# Binding a strand edge on a universal stress protein

The edge of a β-sheet offers backbone hydrogen bonds that almost any strand can satisfy, so a binder needs well-fitted side chains to tell one edge from another. This site, on a universal stress protein from Halomicroarcula, paired such an edge with a partly charged helix on one side and a hydrophobic loop and helix on the other.

Target sequence: MYSILLAVDDDRETADHLVDAVGRLIDAVDRCEITLVHVFRNAQISQRVSIHQLASGYDDEAFDHQIPVSVQETAEALEASSATVELEFASGEPSSEITRIARARDVDNIHIGGKNTSPAGKAIFGSVTQSVIFGTDVPVTVCGKSK

Starting minibinder, 66 residues: SLYEGLPDGQYVITFDKSRPLESARGALRVAKRQNFSPEDFANLRAVPLRAYSREEYEEAFREVFN

In silico complex, binder last:
């Protein structure tokens, strides 16, 4: 059993890069368990939702409309895989919540998005990603794209 | 290996505090393949130094980037 935390924000391109990388990991291991995490920064939403509950329409229409398309698309792509997937929504500071959940689930690796690099000079580590790397002894895998 | 054949421009870098030399080598291979900008490269070096043992990570960077 190989267990990962997959941190997905609201950027669809970043989520696509994560899915590509995680898909290769799923194919390389015998059994993979994925905790798909999204952290709402300013919302008062903190729920643990199974991928089954998301797929069947969660019982709060307002909550369903707040779920980023990136998260929904990622969950759908992973549902088609051989991995066992659970969604966990949290609210607060993303790096702290990601680190807390990674510890609670005893994951083997954290997968998180990088910035798309460009001549305009954005760093490959956003502030959330840097804080996750600093805040945990769990290996952190950064997935992104250079332009 | 595992990430061979990813779409052009996509990268994967793993940071593991228990394996600072392997982490630095992995980051270097990605930076060379992706032709990272000087700013991206400086960030790639500086962030792990704050998280890892400075001496071990600096040694790994010297070994790989000499």

The structures and effects described here came from structure prediction, and no binding was measured.

At the start, the binder's first strand paired with the target's backbone from Val140 to Gly144. Its N-terminal loop lay against the target's Asp20 to Leu25, and its second helix covered the target's Ala123 to Phe134. Each trial was compared with the template, the best design up to that point.

## The paired strand and the loop before it

The first trial put leucine in place of the binder's Tyr11 and tyrosine in place of its Asn43, and predicted binding was much weaker. Leu11 kept the backbone pairing with the target's Gly144 but lost a hydrogen bond to the backbone of Lys115. Tyr43 traded contact with the target's Ala123 for Phe125 and a hydrogen bond to Gln130. The two effects could not be separated, and neither mutation was kept.

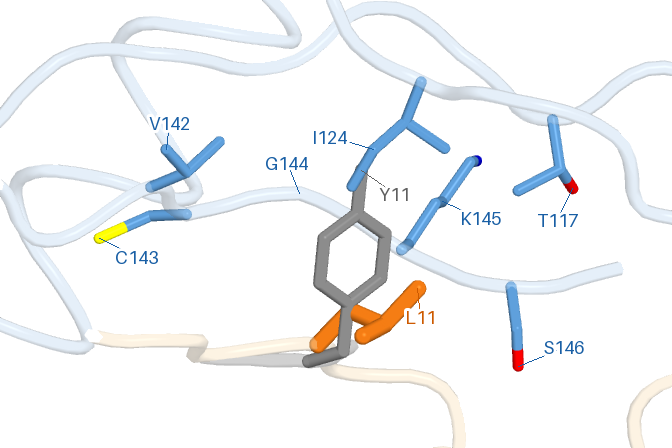
Leucine in place of Tyr11 near the target's Ile124, Gly144 and Lys145, with the old side chain gray, the new one orange and target residues blue. The close-ups each come from a single predicted structure, whose polar contacts are dashed; the discussion ignores those that don't recur across predictions.

With alanine in place of both Val12 and Glu56, the modelled interaction got stronger. Val12 had rested on the target's Cys143, whereas Ala12 only grazed Ala21 and Thr141 to Cys143. Position 56, in the third helix, made no lasting target contact in either form. The binder's Tyr3 gained a hydrogen bond to the target's His111 and contact with Thr141, so a smaller residue at 12 may have let the loop settle closer. The pair became part of the template.

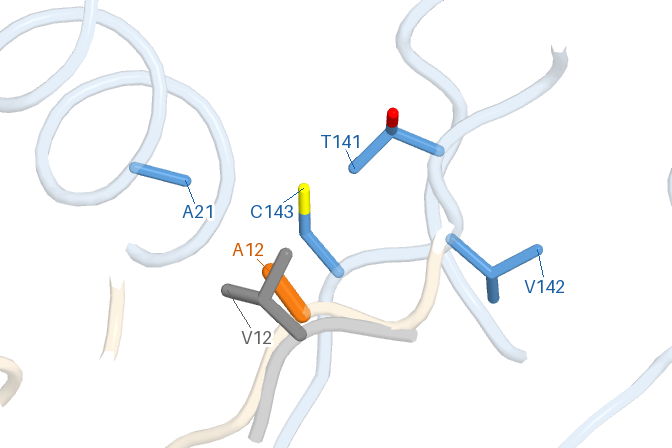
Alanine in place of Val12, beside the target's Ala21, Thr141 and Cys143.

Asparagine in place of Tyr11 had a large negative predicted effect. The backbone pairing survived, but the packing against the target's Ile124, Gly144 and Lys145 disappeared, and the binder's Leu2 and Tyr3 lost contact with the target's Arg24. A short polar amide apparently could not cover the surface that the ring had covered.

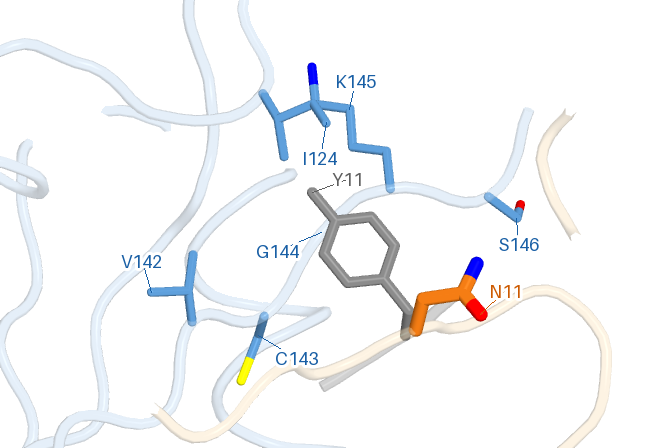
Asparagine in place of Tyr11, near the target's Ile124, Gly144 and Lys145.

Tyrosine in place of Gly9, together with serine in place of Gln10, weakened predicted binding. Tyr9 still bonded to the target's Ser146 and added contact with Lys145. Serine, however, lost the glutamine's hydrogen bond to the target's Asp20 and its packing on His17, probably for lack of reach. Either mutation could have been responsible, and the template stood.

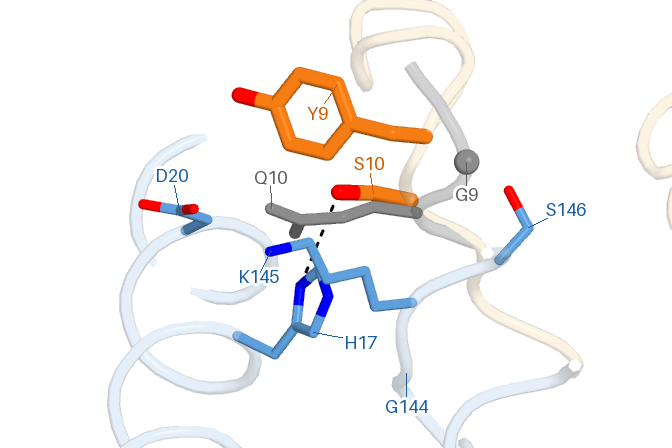
Tyrosine in place of Gly9 and serine in place of Gln10, with the target's His17, Asp20, Lys145 and Ser146.

## Contacts flanking the strand

Phenylalanine in place of Leu44, in the second helix, left predicted binding about the same. Leucine had touched the target's Ile124 and Phe125, while the ring touched only Phe125. The extra bulk seemed to find no further surface to bury, and leucine stayed.

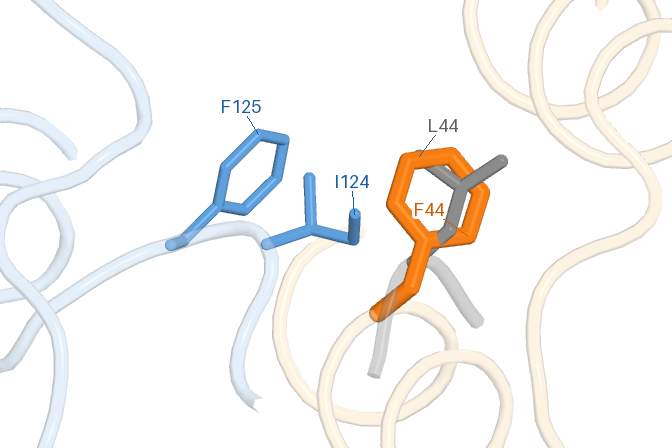
Phenylalanine in place of Leu44, beside the target's Ile124 and Phe125.

The predicted effect of aspartate in place of Gly5 was neutral. Glycine had only brushed the target's Arg24. Aspartate bonded to it through the backbone without forming a salt bridge, while the binder's Leu2 lost its own bond to that arginine. One hydrogen bond may simply have replaced another, and the mutation was dropped.

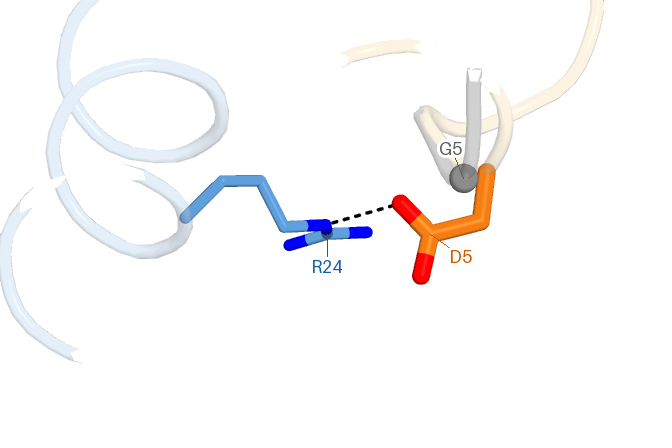
Aspartate in place of Gly5, next to the target's Arg24.

Glutamine in place of Arg50 also made little difference to the modelled interaction and was not kept. Both side chains lay against the target's Phe134, which suggested that the positive charge contributed little.

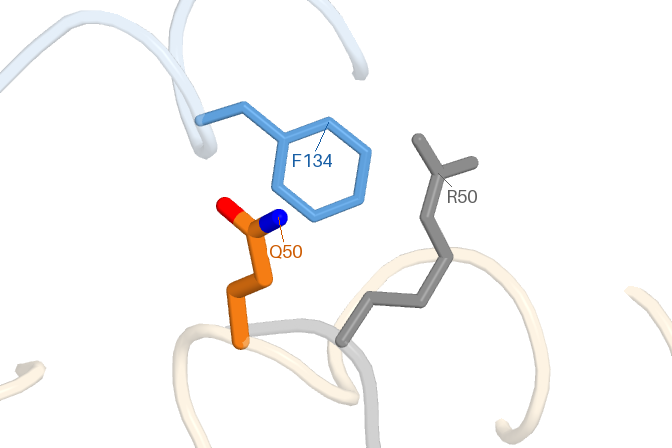
Glutamine in place of Arg50, against the target's Phe134.

Predicted binding was weaker with valine in place of Ala12 and methionine in place of Leu44. Methionine touched the same target residues as leucine, Ile124 and Phe125. Valine regained contact with the target's Cys143, but the binder's Tyr3 lost His111 and Thr141. This reversal pointed toward position 12, although the methionine could not be excluded, and the template was unchanged.

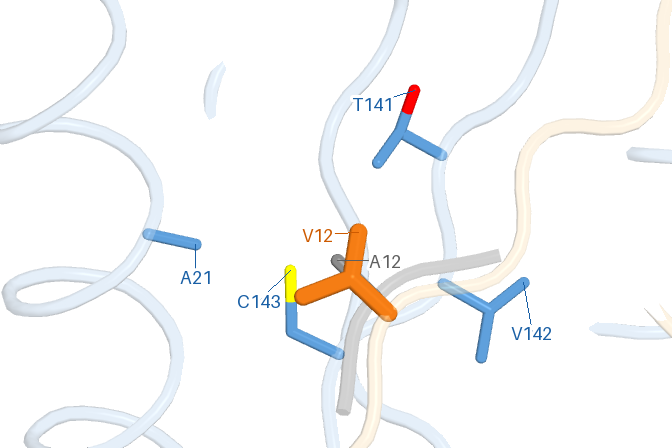
Valine in place of Ala12, among the target's Ala21, Thr141 and Cys143.

## The target's hydrophobic loop

Lysine in place of Asn43 left the modelled interaction essentially unchanged and was set aside. Asparagine had only skimmed the target's Ala123 and Phe125, and lysine skimmed Ala123 alone. Neither engaged the loop closely.

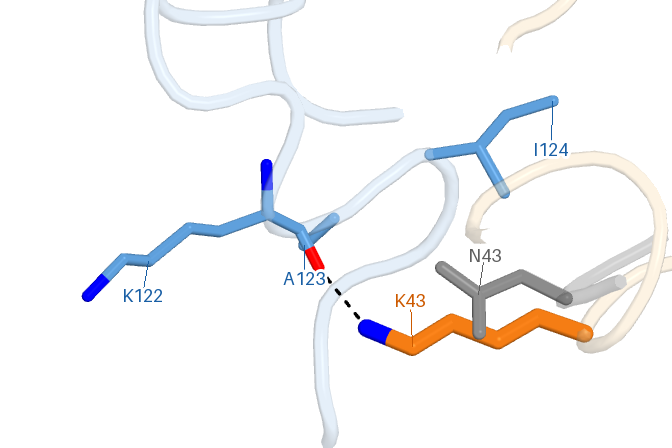
Lysine in place of Asn43, near the target's Lys122, Ala123 and Ile124.

Glutamine in place of Asn43 had a positive predicted effect. It packed against the target's Ala123, Ile124 and Phe125 and hydrogen-bonded to the backbone of the latter two. Even a hydrophobic loop has polar backbone groups, and one extra methylene apparently brought the amide within reach of them. Gln43 joined Ala12 and Ala56 in the template.

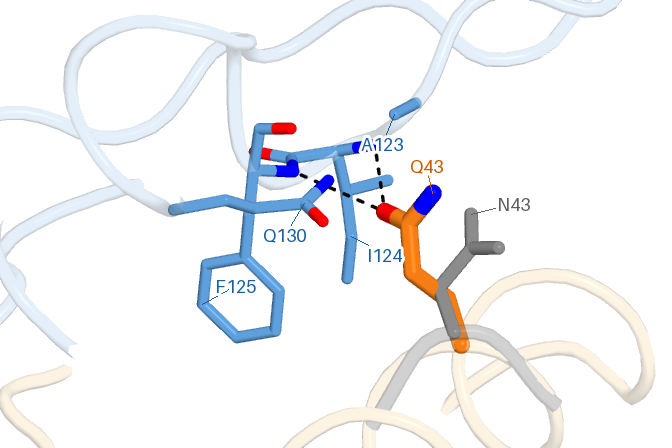
Glutamine in place of Asn43, with the target's Ala123, Ile124 and Phe125.

## Along the strand and its neighbours

With valine in place of Tyr11 and arginine in place of Lys17, the modelled interaction got much weaker. Valine kept the backbone pairing but no longer packed against the target's Gly144 and Lys145. Arginine gained a salt bridge with the target's Asp137 and kept the bond to the Phe134 backbone, but lost the one to Thr136. The missing ring was a plausible cause, given the asparagine result, though arginine may have contributed. Both were discarded.

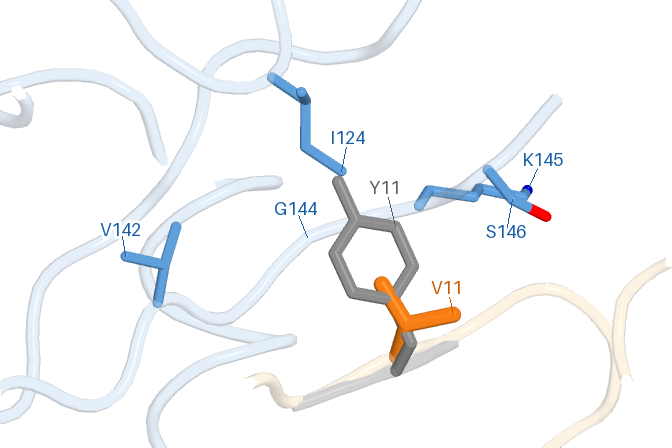
Valine in place of Tyr11, near the target's Ile124, Gly144 and Lys145.

Aspartate in place of Gln10 weakened predicted binding. It formed a salt bridge with the target's Lys145, but gave up the contact with His17 and set a negative charge beside Asp20, where glutamine had made a hydrogen bond. Repulsion and lost contacts probably outweighed the new ion pair.

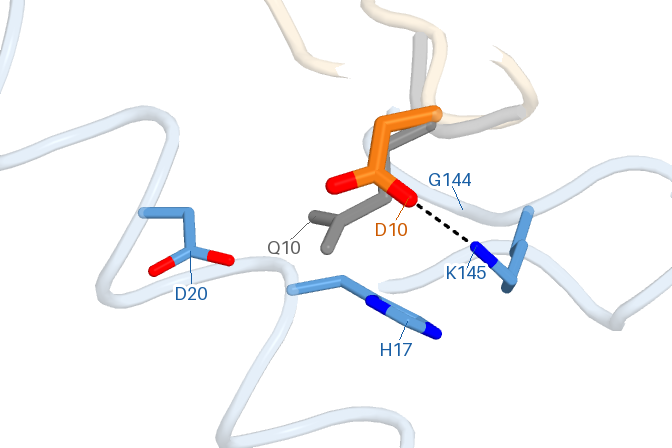
Aspartate in place of Gln10, with the target's His17, Asp20 and Lys145.

The predicted effect of tyrosine in place of Phe15 was negative. Both rings sat against the target's Phe125, Ile133 and Val142 and kept the backbone pairing with Val140, so these contacts did not explain the result. One possibility was the cost of placing a hydroxyl in nonpolar surroundings without a partner.

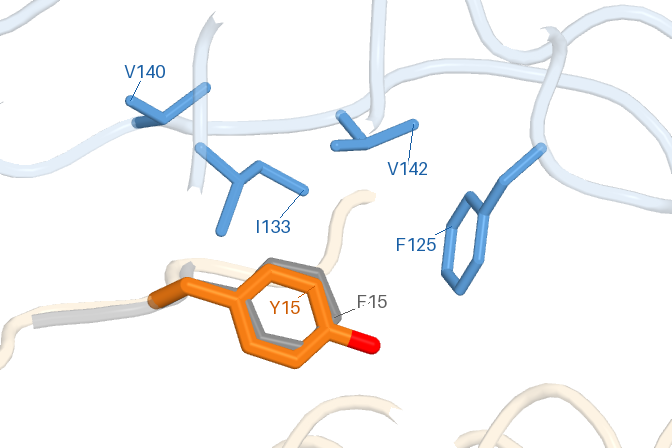
Tyrosine in place of Phe15, among the target's Phe125, Ile133 and Val142.

Phenylalanine in place of Pro7, combined with methionine in place of Gln43, gave a weaker modelled interaction. Proline had rested on the target's Asp20, whereas phenylalanine found no stable contact. Methionine touched only the target's Phe125 and could not reproduce the amide's bonds to the loop backbone. Either loss could have mattered, and neither mutation was retained.

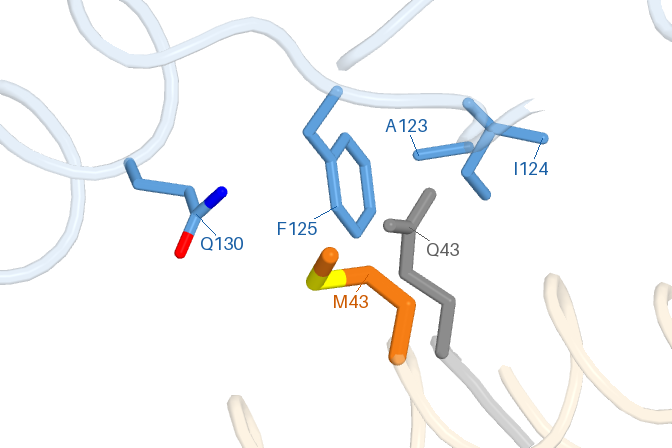
Methionine in place of Gln43, near the target's Ala123, Ile124 and Phe125.

Predicted binding was weaker with leucine in place of Ala12. Leucine itself made closer contact than alanine, reaching the target's Ala21, Thr141 and Cys143. Yet the binder's Tyr3 lost Ala21, and both it and Leu2 lost their packing on the target's Arg24. As with valine, added bulk here seemed to disturb the N-terminal loop.

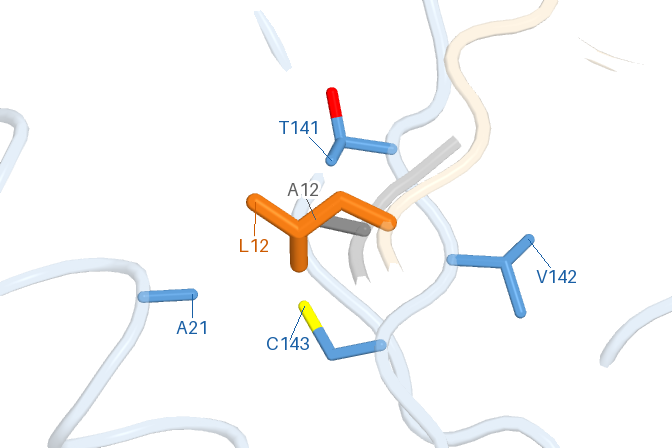
Leucine in place of Ala12, against the target's Ala21, Thr141 and Cys143.

## The second helix and the start of the strand

Glutamate in place of both Gln43 and Arg50 had a neutral predicted effect, and the template stayed. Glu43 reproduced glutamine's packing and its bonds to the backbone of the target's Ile124 and Phe125, suggesting that reach and a hydrogen-bond acceptor were what counted. Glu50 lost contact with the target's Phe134 at no evident net cost.

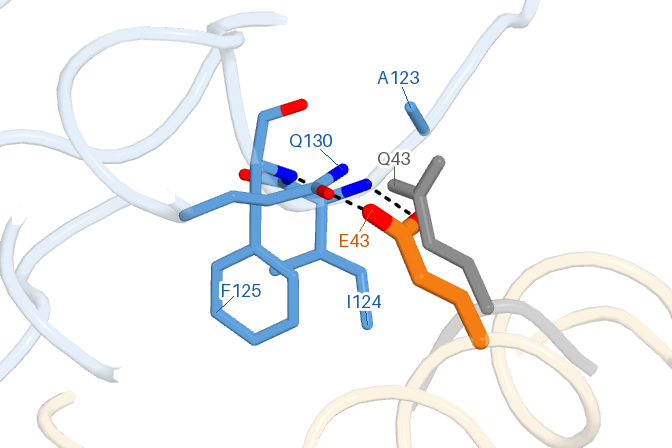
Glutamate in place of Gln43, with the target's Ala123, Ile124 and Phe125.

With proline in place of Asp8 and leucine in place of Pro48, the modelled interaction got stronger. Position 8 only grazed the target's Lys145 before and after, and position 48 had no lasting target contact. Elsewhere, the binder's Val47 gained the target's Gln130, and its Lys17 regained a bond to the Ile133 backbone. Direct contacts did not explain the gain, though proline can stiffen a loop and leucine suits a helix better than proline does. Both mutations entered the template.

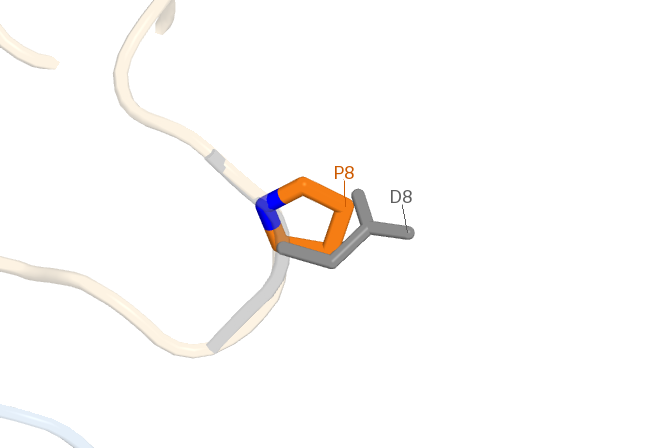
Proline in place of Asp8, with no target residue close enough to be drawn.

Phenylalanine in place of Tyr11, along with valine in place of Ile13, left predicted binding about level and was not adopted. Phe11 kept the tyrosine's contacts with the target's Gly144 to Ser146 and added Ile124 and Val142, while Val13 preserved the backbone pairing with Val142. The ring at 11 therefore seemed to matter more than its hydroxyl.

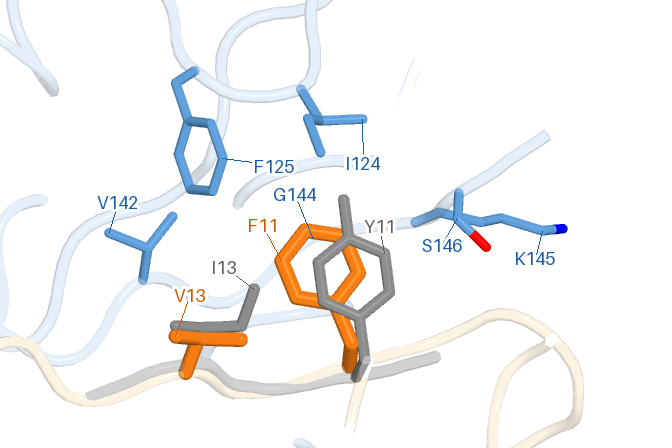
Phenylalanine in place of Tyr11 and valine in place of Ile13, near the target's Ile124, Val142 and Gly144.

## What the target asks of a binder

The best design carried Pro8, Ala12, Gln43, Leu48 and Ala56. Its predicted binding was much stronger than that of the starting design, and its interface was modelled with confidence.

Final sequence: SLYEGLPPGQYAITFDKSRPLESARGALRVAKRQNFSPEDFAQLRAVLLRAYSREAYEEAFREVFN

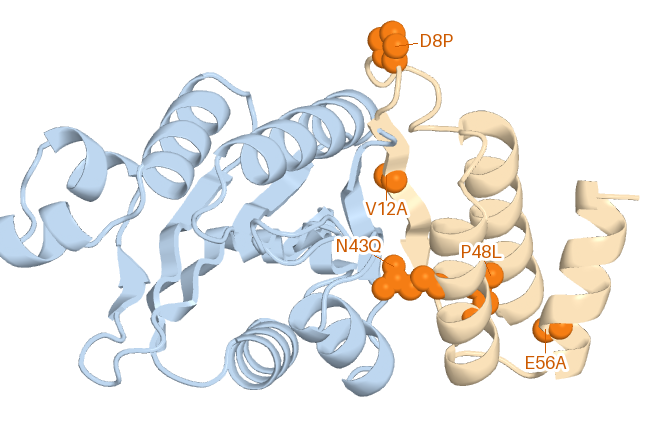
The final complex, with the target pale blue, the binder pale orange and the side chains that differ from the start as orange spheres.

The predictions favored a strand paired with the target's Val140, Val142 and Gly144. On that binder strand they favored a neutral amide at 10 to reach the target's Asp20, an aromatic ring at 11, a small residue at 12, and phenylalanine at 15 against the target's Phe125, Ile133 and Val142.

On one flank, they favored keeping the binder's Leu2 and Tyr3 against the target's helix around Arg24. On the other, they favored glutamine, or possibly glutamate, at 43 to bond with the target's loop backbone, with hydrophobic residues at 44 and 47 covering its Phe125. Pro8 and Leu48 were favored as a pair, while positions 5 and 50 tolerated the changes tried.

The predictions argued against losing the ring at 11, adding bulk at 12, placing an acid at 10 or adding a hydroxyl at 15, even when the new residue brought a salt bridge or extra packing of its own.